The starting design was an 84-residue minibinder with four helices, modelled against a UDP-3-O-[3-hydroxymyristoyl] glucosamine N-acyltransferase non-repeat region domain-containing protein from a marine sediment metagenome.

Starting design: EEEEEEDEDEDEETIRRIAEVIARIIKRYDPDAPDEVVELVVEAFMKMAKNGDEASAKEIAEAIAKHFPDLDEIFSLFLPALRQ

Target: MEKSLRELAELVEGRIERDGSVKVKGVAKVEEAKKGEITLAISEKFLHKARQSQASAVIVPLGVKDFSKPVIQVKNPRLAFAQVLELFAPQPPRPSGIHWWSPFKSLSLFPKILEFYLPYSS

In silico complex, binder last:
């Protein structure tokens, strides 16, 4: 899946600075962001890292101006990042008969996790 | 403008909306996941994002890392971003 920065800005109700036709195919942490990926930077430390990164675009707070990369300026950057993560999250084929939470119940009657779900103490 | 005085309530609304997004991601990966499991995972995630040292949240996060690596990958991206 590939989206333009303009399409992402519409999704998160943000404002674009610079090239809105930039293509985004994924999401990454600022330290690992590559070409074609969008990342998040809120604090000055992370804004600095994002400028140095290979990210094709960055989600930033409203007060960030003159950024050296294409950005989406948003009121709630953390929420916007969540919405973009959801958009790029894969939709795997349905597992037949196996659920990701089944190992908690299949492995043992009293694993540490099952004790959490079954607060059976008195 | 008086909107600055209401930002604390809007932070709770933002947290709620983020939790809803996380729940939808979990349901996309497993539409048959029990609602109570989804709620537990979302709660653990939000506790990890806020405090980072909740024992019950860490146990759930570790179980996800062992048994649901695709979801763990998404959470590993999102937790550091929330804590910026």
């Amino acid at each position: 899946m590939e989206k333009s920065l303009r399409e992402l800005a519409e999704l998160v109700e943000g404002r674009i600075e610079r090239d809105g036709s930039v293509k985004v195919k994924g999401v990454a942490k600022v330290e690992e962001a590559k070409k074609g990926e969008i990342t998040l930077a809120i604090s000055e430390k992370f804004l600095h890292k994002a400028r140095q990164s290979q990210a094709s675009a960055v989600i930033v707070p409203l007060g960030v101006k003159d950024f050296s990369k294409p950005v989406i300026q948003v009121k709630n950057p953390r929420l916007a990042f969540a919405q973009v993560l959801e958009l790029f999250a894969p939709q795997p084929p349905r597992p037949s008969g196996i659920h990701w939470w089944s190992p908690f119940k299949s492995l043992s009657l009293f694993p540490k996790i099952l004790e959490f779900y079954l607060p059976y103490s008195s | 403008e008086e909107e600055e005085e209401e930002d604390e309530d809007e932070d709770e609304e933002t947290i709620r909306r983020i939790a809803e997004v996380i729940a939808r991601i979990i349901k996309r990966y497993d539409p048959d996941a029990p609602d109570e499991v989804v709620e537990l995972v979302v709660e653990a995630f939000m506790k990890m994002a806020k405090n980072g040292d909740e024992a019950s949240a860490k146990e759930i996060a570790e179980a996800i890392a062992k048994h649901f690596p695709d979801l763990d990958e998404i959470f590993s991206l999102f937790l550091p971003a929330l804590r910026q």

Binder helix 1 ran along the target helix bearing Leu79, Ala82 and Glu86. Helix 4 covered target Ala28, Phe81 and Leu85, and the binder's terminal Gln84 reached a stretch of target backbone. The middle of the binder met target Trp100, Trp101 and Phe104. All structures and outcomes here were computed, and none was measured.

## Mutant 1: p.Asp30Leu + p.Leu82Phe

The binder's loop residue Asp30 had hydrogen-bonded to target Trp100 and Trp101, while Leu82 in helix 4 lay against target Arg78. The pair was computed to be favorable and was carried forward. Leu30 rested on target Trp100 in a shifted pose, and Phe82 kept both the packing and a backbone hydrogen bond to Arg78. Nonpolar contact with the indole ring may have helped, but neither replacement was tested alone.

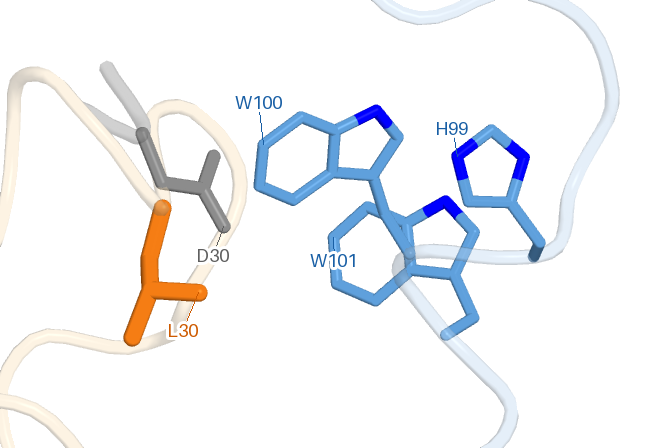
The p.Asp30Leu site, with the old side chain gray, the new one orange, and target His99, Trp100 and Trp101 blue. These views use one predicted model apiece and draw its polar contacts as dashes; the text follows the consensus of the predictions, so the two can differ.

## Mutant 2: p.Ile25Leu + p.Pro80Lys

Ile25 in helix 1 had touched target Glu86, and Pro80 in helix 4 had touched target Lys29. This mutant scored below the best design so far. Leu25 kept its partner and Lys80 formed a salt bridge with target Glu31, but the binder shifted off target Pro103, possibly outweighing that gain.

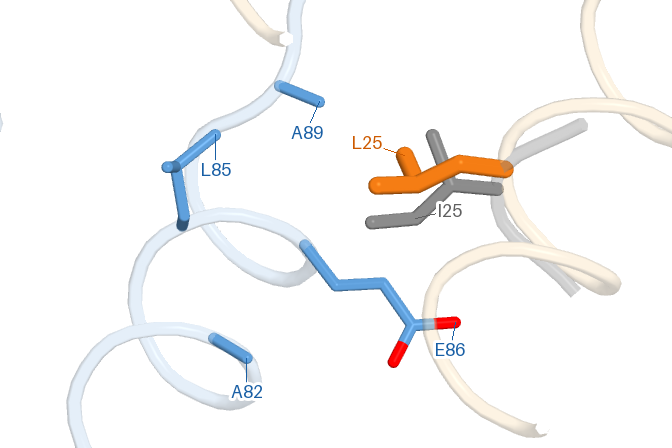
The p.Ile25Leu site with target Ala82, Leu85, Glu86 and Ala89.

## Mutant 3: p.Asp32Val + p.Gln84Val

Loop residue Asp32 had grazed target Trp101, whereas Gln84 had hydrogen-bonded to the backbone of target Leu40 and Ile42. The replacements were predicted to be strongly deleterious. Val32 made no lasting contact, and Val84 lay against Leu40 and Ile42, bonding through its backbone to target Ser43. Losing the glutamine amide was the likelier cost, since a valine side chain cannot hydrogen-bond.

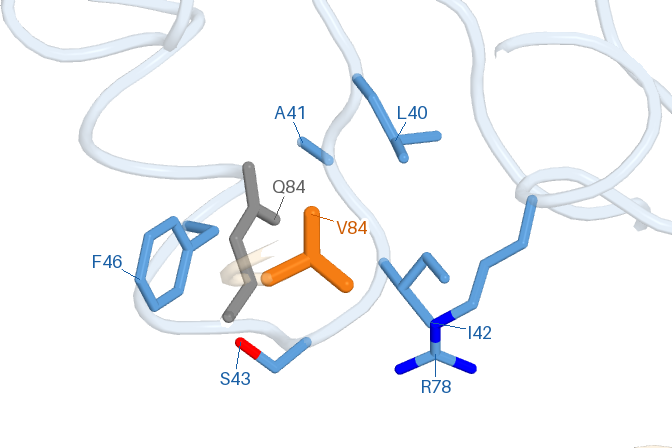
The p.Gln84Val site with target Leu40, Ile42, Ser43 and Phe46.

## Mutant 4: p.Glu59Gln + p.Gln84Lys

Glu59 in helix 3 had no stable partner, while Gln84 had touched target Leu40 and Phe46 besides making its hydrogen bonds. The pair was expected to reduce affinity greatly. The pose moved, and neither new residue held the target. Lysine is long and polar, but apparently could not stand in for an amide that both donates and accepts hydrogen bonds.

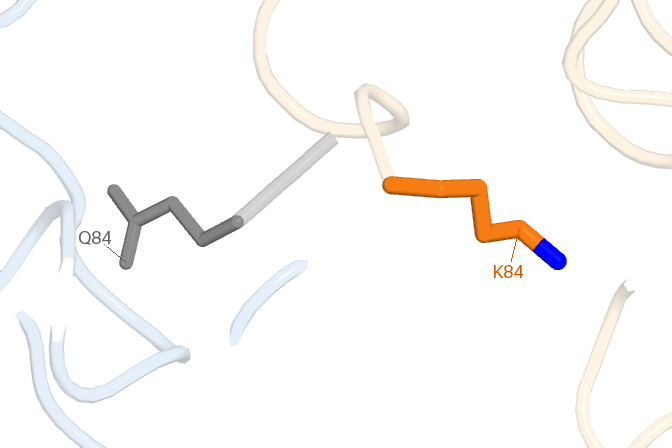
The p.Gln84Lys site, with the old binder overlaid on the new pose and no target residue near enough to draw.

## Mutant 5: p.Arg24Val + p.Leu77Ile

Arg24 in helix 1 had formed a salt bridge with target Glu86, and Leu77 in helix 4 had covered target Ala28 and Leu85. Predicted to be beneficial, this mutant became the best design so far. Ile77 added target Val27 and Phe81, suggesting that its branching suited this hydrophobic patch. Val24 still touched Glu86, and binder Arg28 took over the salt bridge.

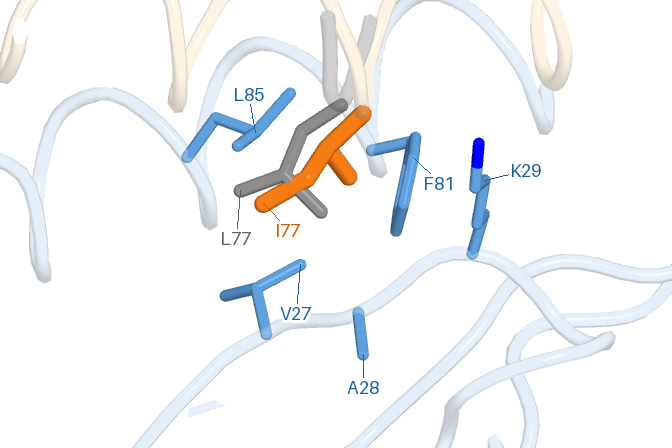
The p.Leu77Ile site with target Val27, Ala28, Phe81 and Leu85.

## Mutant 6: p.Tyr29Ala + p.Ala33Ile

Tyr29 at the end of helix 1 had leaned on target Pro92, and loop residue Ala33 on target Trp100. The mutant scored far below the best design so far. Ala29 only brushed target Pro90 and Pro92, while binder positions 30, 33 and 37 all left Trp100. Either the missing ring or the added bulk could have displaced the loop.

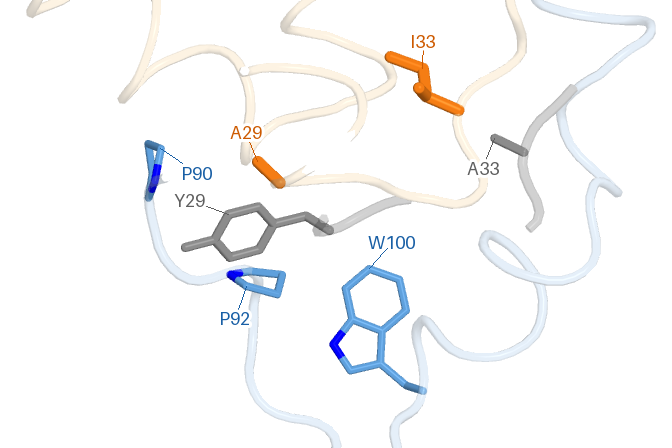
The p.Tyr29Ala + p.Ala33Ile sites with target Pro90, Pro92 and Trp100.

## Mutant 7: p.Ile25Tyr + p.Ser56Ala

Ile25 had sat against target Glu86, and Ser56 in helix 3 had skimmed target Leu109. The combination was computed to be highly unfavorable. No reliable pose emerged, so crowding by tyrosine between the helices was only a possible explanation.

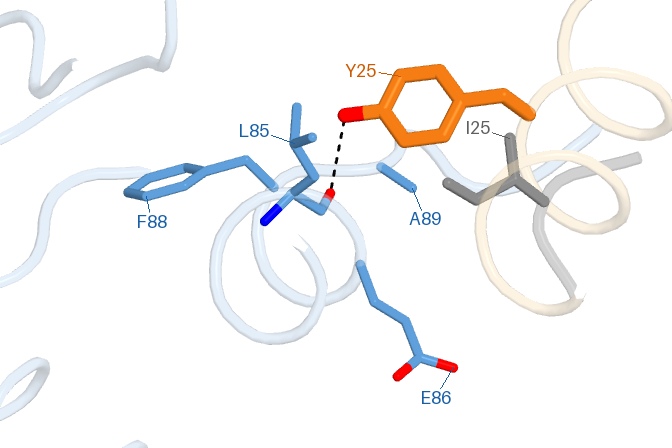
The p.Ile25Tyr site with target Leu85, Glu86, Phe88 and Ala89.

## Mutant 8: p.Asp32Glu + p.Glu59Arg

Asp32 had lightly touched target Trp100, and Glu59 by now hydrogen-bonded to target Ser108. These replacements were expected to reduce affinity. Glu32 engaged target Trp101, but binder Ala33 and Pro34 left Trp100, and Arg59 merely grazed target Glu115. The lost hydrogen bond and rearranged loop may both have contributed.

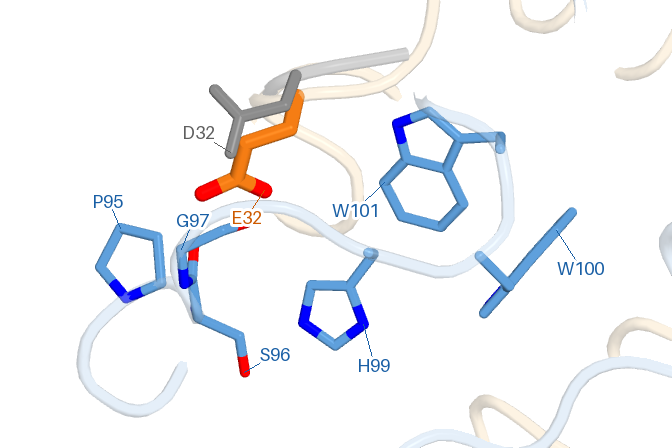
The p.Asp32Glu site with target Pro95, His99, Trp100 and Trp101.

## Mutant 9: p.Asp9Ser + p.Pro34Val

Asp9 in the opening loop had scarcely reached target Arg78, while Pro34, just before helix 2, had nestled against target Trp100 and Phe116. A strongly deleterious effect was predicted. Neither new residue kept a partner, and binder Leu30, Ala33 and Val37 also lost Trp100. Proline's rigidity had plausibly held this loop in shape.

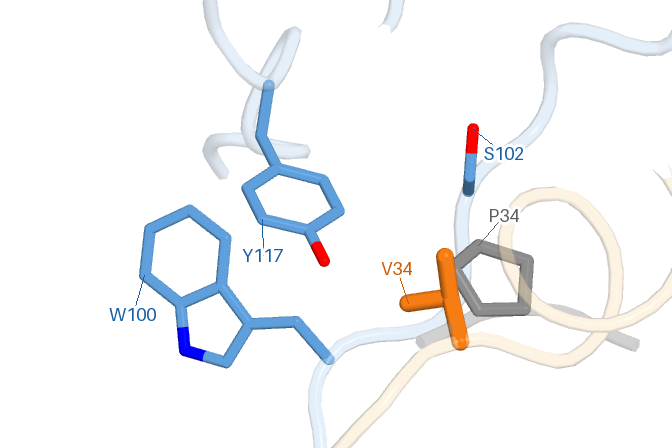
The p.Pro34Val site, with the old binder overlaid on the new pose, beside target Trp100, Ser102 and Tyr117.

## Mutant 10: p.Ile25Gly + p.Ala33Trp

Ile25 had contacted target Glu86, and Ala33 target Trp100. This mutant scored far below the best design so far and could not be placed with confidence. Glycine may have loosened helix 1, or position 33 may have had as little room for tryptophan as for isoleucine.

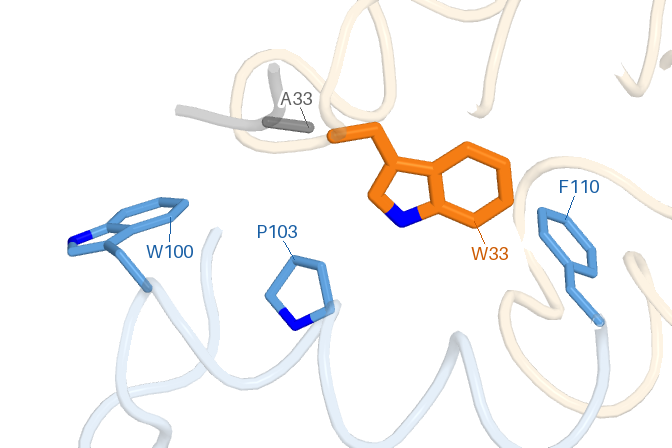
The p.Ala33Trp site with target Trp100, Pro103 and Phe110.

## Mutant 11: p.Ile77His + p.Phe78Val

In helix 4, Ile77 had covered target Val27, Ala28, Phe81 and Leu85, and Phe78 had met target Ala82 and Leu85. The pair was computed to be very unfavorable. His77 kept Ala28 but turned to hydrogen bonds with target Glu32 and the Lys29 backbone, while Val78 moved onto much of the vacated patch. A polar residue at 77 probably pulled the helix out of position.

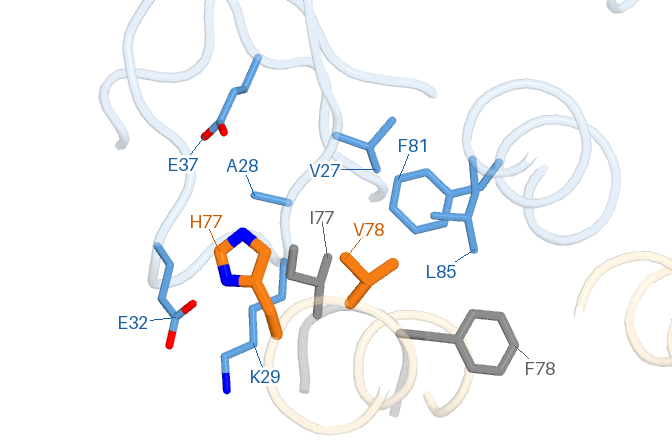
The p.Ile77His + p.Phe78Val sites with target Val27, Ala28, Lys29, Glu32, Phe81 and Leu85.

## Mutant 12: p.Phe82Val + p.Gln84Tyr

Phe82 had rested on target Arg78, and Gln84 had bonded to the target backbone. The replacements were expected to reduce affinity sharply, and gave no dependable pose. That fitted a need for the glutamine amide, although the smaller side chain at 82 could also have mattered.

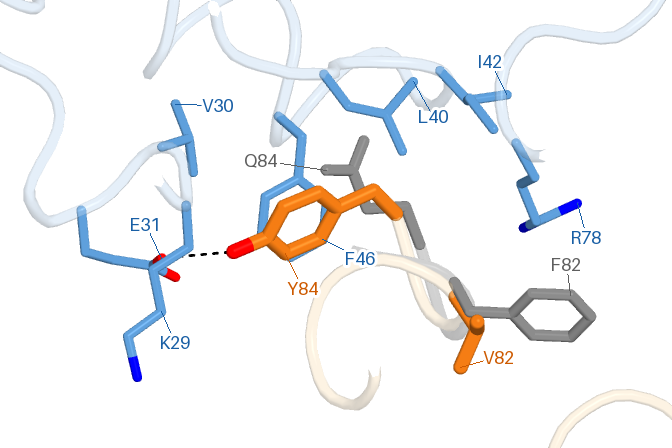
The p.Phe82Val + p.Gln84Tyr sites with target Leu40, Ile42, Phe46 and Arg78.

## Mutant 13: p.Phe68Met + p.Gln84Tyr

Loop residue Phe68 had lain against target Pro103, with Gln84 at target Leu40, Ile42 and Phe46. This combination was predicted to be severely deleterious, and its placement was uncertain. Tyr84, shared with the previous mutant, was the likelier cause, though it was never tried alone.

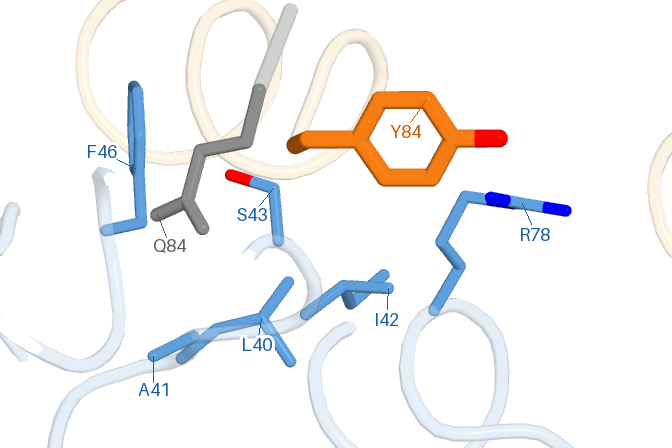
The p.Gln84Tyr site with target Leu40, Ile42, Ser43 and Phe46.

## Mutant 14: p.Val21Tyr + p.Ile77Tyr

Val21 in helix 1 had touched target Ala82, Gln83 and Glu86, and Ile77 had occupied the patch around target Phe81. The result scored far below the best design so far. Tyr21 and Tyr77 hydrogen-bonded to target Gln83 and Glu32, respectively, but position 77 lost target Val27, Phe81 and Leu85. As with histidine, new polar contacts seemed a poor exchange for hydrophobic packing.

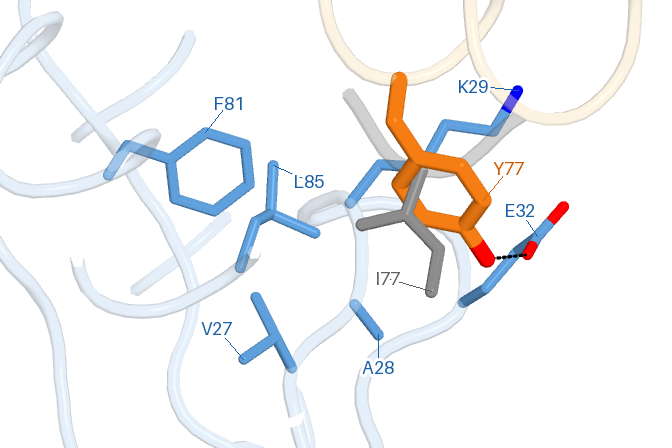
The p.Ile77Tyr site with target Ala28, Lys29, Glu32, Phe81 and Leu85.

## Mutant 15: p.Arg17Ile + p.Phe82Tyr

Arg17 in helix 1 had lain along target Leu79, and Phe82 along target Arg78. The pair was computed to be strongly unfavorable. Without a trustworthy pose, contacts could not show whether the branched isoleucine or the added hydroxyl was responsible.

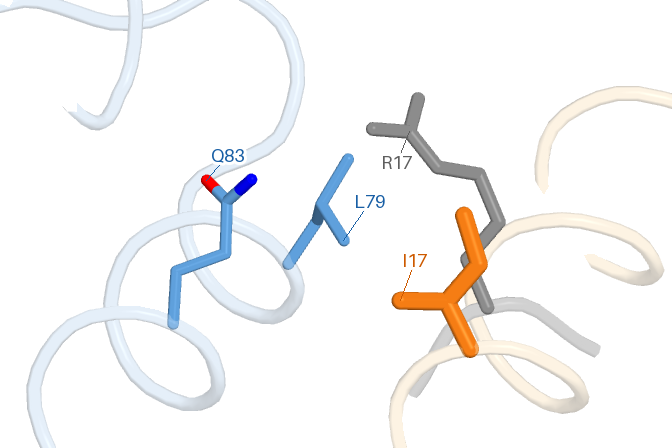
The p.Arg17Ile site with target Leu79 and Gln83.

## Mutant 16: p.Val24Arg + p.Phe78Leu

Val24 had touched target Glu86, and Phe78 target Ala82 and Leu85. The replacements were expected to enhance affinity, and both were kept. The restored Arg24 reclaimed the Glu86 salt bridge from binder Arg28, while Leu78 retained both partners and added target Phe81. Charge pairing, a closer aliphatic fit or both may have helped, even though binder Leu30 left target Trp100.

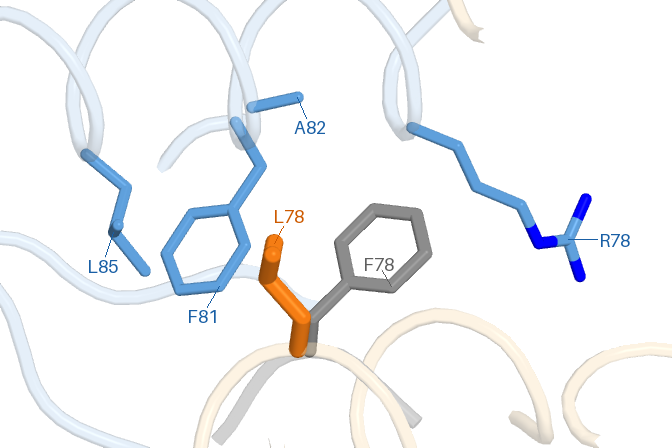
The p.Phe78Leu site with target Arg78, Phe81, Ala82 and Leu85.

## Mutant 17: p.Val21Ile + p.Val37Ile

Val21 had met target Ala82, Gln83 and Glu86, and Val37 in helix 2 target Trp100, Ile113 and Phe116. The mutant was predicted to be neutral and was not kept. Ile21 held the same partners, while Ile37 swapped Ile113 and Phe116 for target Phe104 and Tyr117, apparently an even trade.

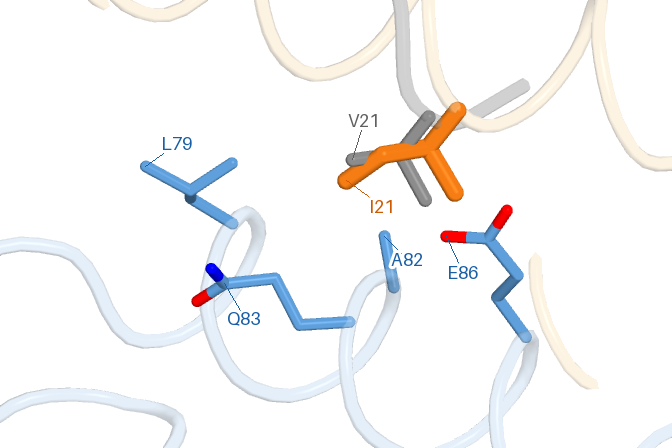
The p.Val21Ile site with target Leu79, Ala82, Gln83 and Glu86.

## Mutant 18: p.Asp7Ala + p.Asp32Gly

Asp7 in the opening loop had no regular partner, and Asp32 had made a backbone hydrogen bond to target Trp100. The mutant scored about level with the best design so far, which was retained. Neither new residue held the target, suggesting that this bond contributed little.

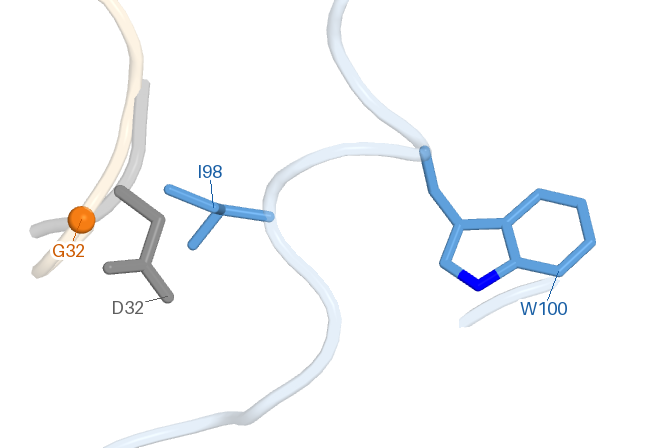
The p.Asp32Gly site with target Ile98 and Trp100.

## Mutant 19: p.Arg17Gln + p.Val21Thr

Arg17 had contacted target Leu79, and Val21 target Ala82, Gln83 and Glu86. Affinity was expected to stay about the same, and the pair was not carried forward. Both new residues kept these contacts, probably because glutamine offers a similar aliphatic stem and threonine has nearly valine's shape.

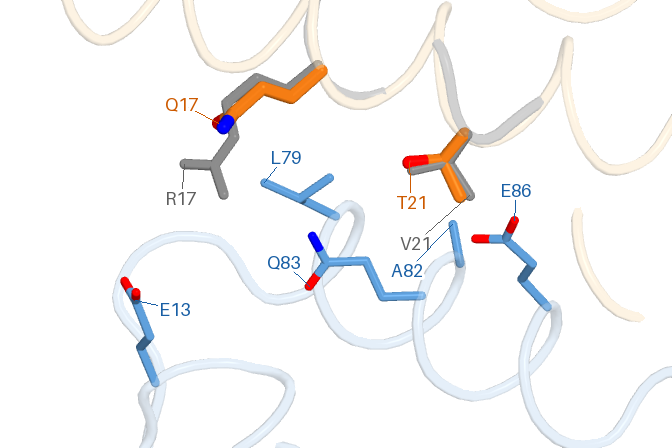
The p.Arg17Gln + p.Val21Thr sites with target Glu13, Leu79, Ala82, Gln83 and Glu86.

## The overall best design

Mutant 16 was the best overall and scored far above the starting design, from which it differed by p.Asp30Leu + p.Leu77Ile + p.Phe78Leu + p.Leu82Phe. Its interface was predicted with confidence.

Final design: EEEEEEDEDEDEETIRRIAEVIARIIKRYLPDAPDEVVELVVEAFMKMAKNGDEASAKEIAEAIAKHFPDLDEIFSILLPAFRQ

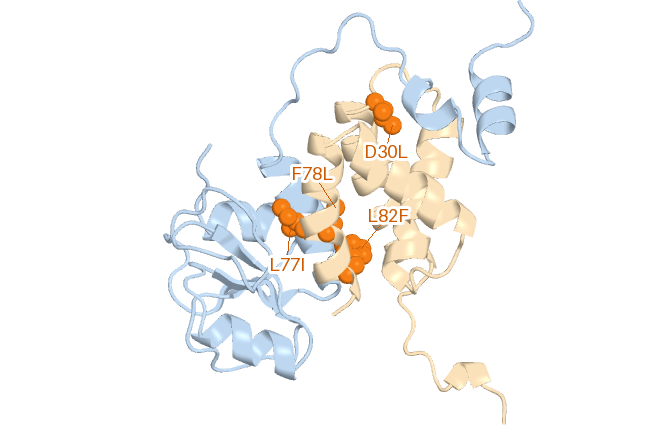
The final complex, with the target pale blue, the binder pale orange and side chains that differ from the start as orange spheres.

## What the predictions favored

Replacements always came in pairs, so preferences at single positions remained inferences. In helix 4, the predictions favored aliphatic Ile77 and Leu78 over target Phe81 and Leu85, with Phe82 against target Arg78. They also favored Gln84 bonded to the backbone of target Leu40 and Ile42: every mutant with valine, lysine or tyrosine there scored far lower.

In helix 1, the preferred arrangement placed Ile25 and a salt-bridging arginine against target Glu86, and Tyr29 against target Pro92. Position 21 accepted the branched side chains of valine, isoleucine and threonine, and position 17 accepted arginine or glutamine. Around target Trp100, the models favored a small Ala33, a rigid Pro34 and valine or isoleucine at 37, while binder Asp7 and Asp32 appeared dispensable.

The predictions argued against histidine or tyrosine at 77, glycine or tyrosine at 25, and bulk at 33. New hydrogen bonds or salt bridges generally did not compensate when the binder shifted and gave up existing hydrophobic packing.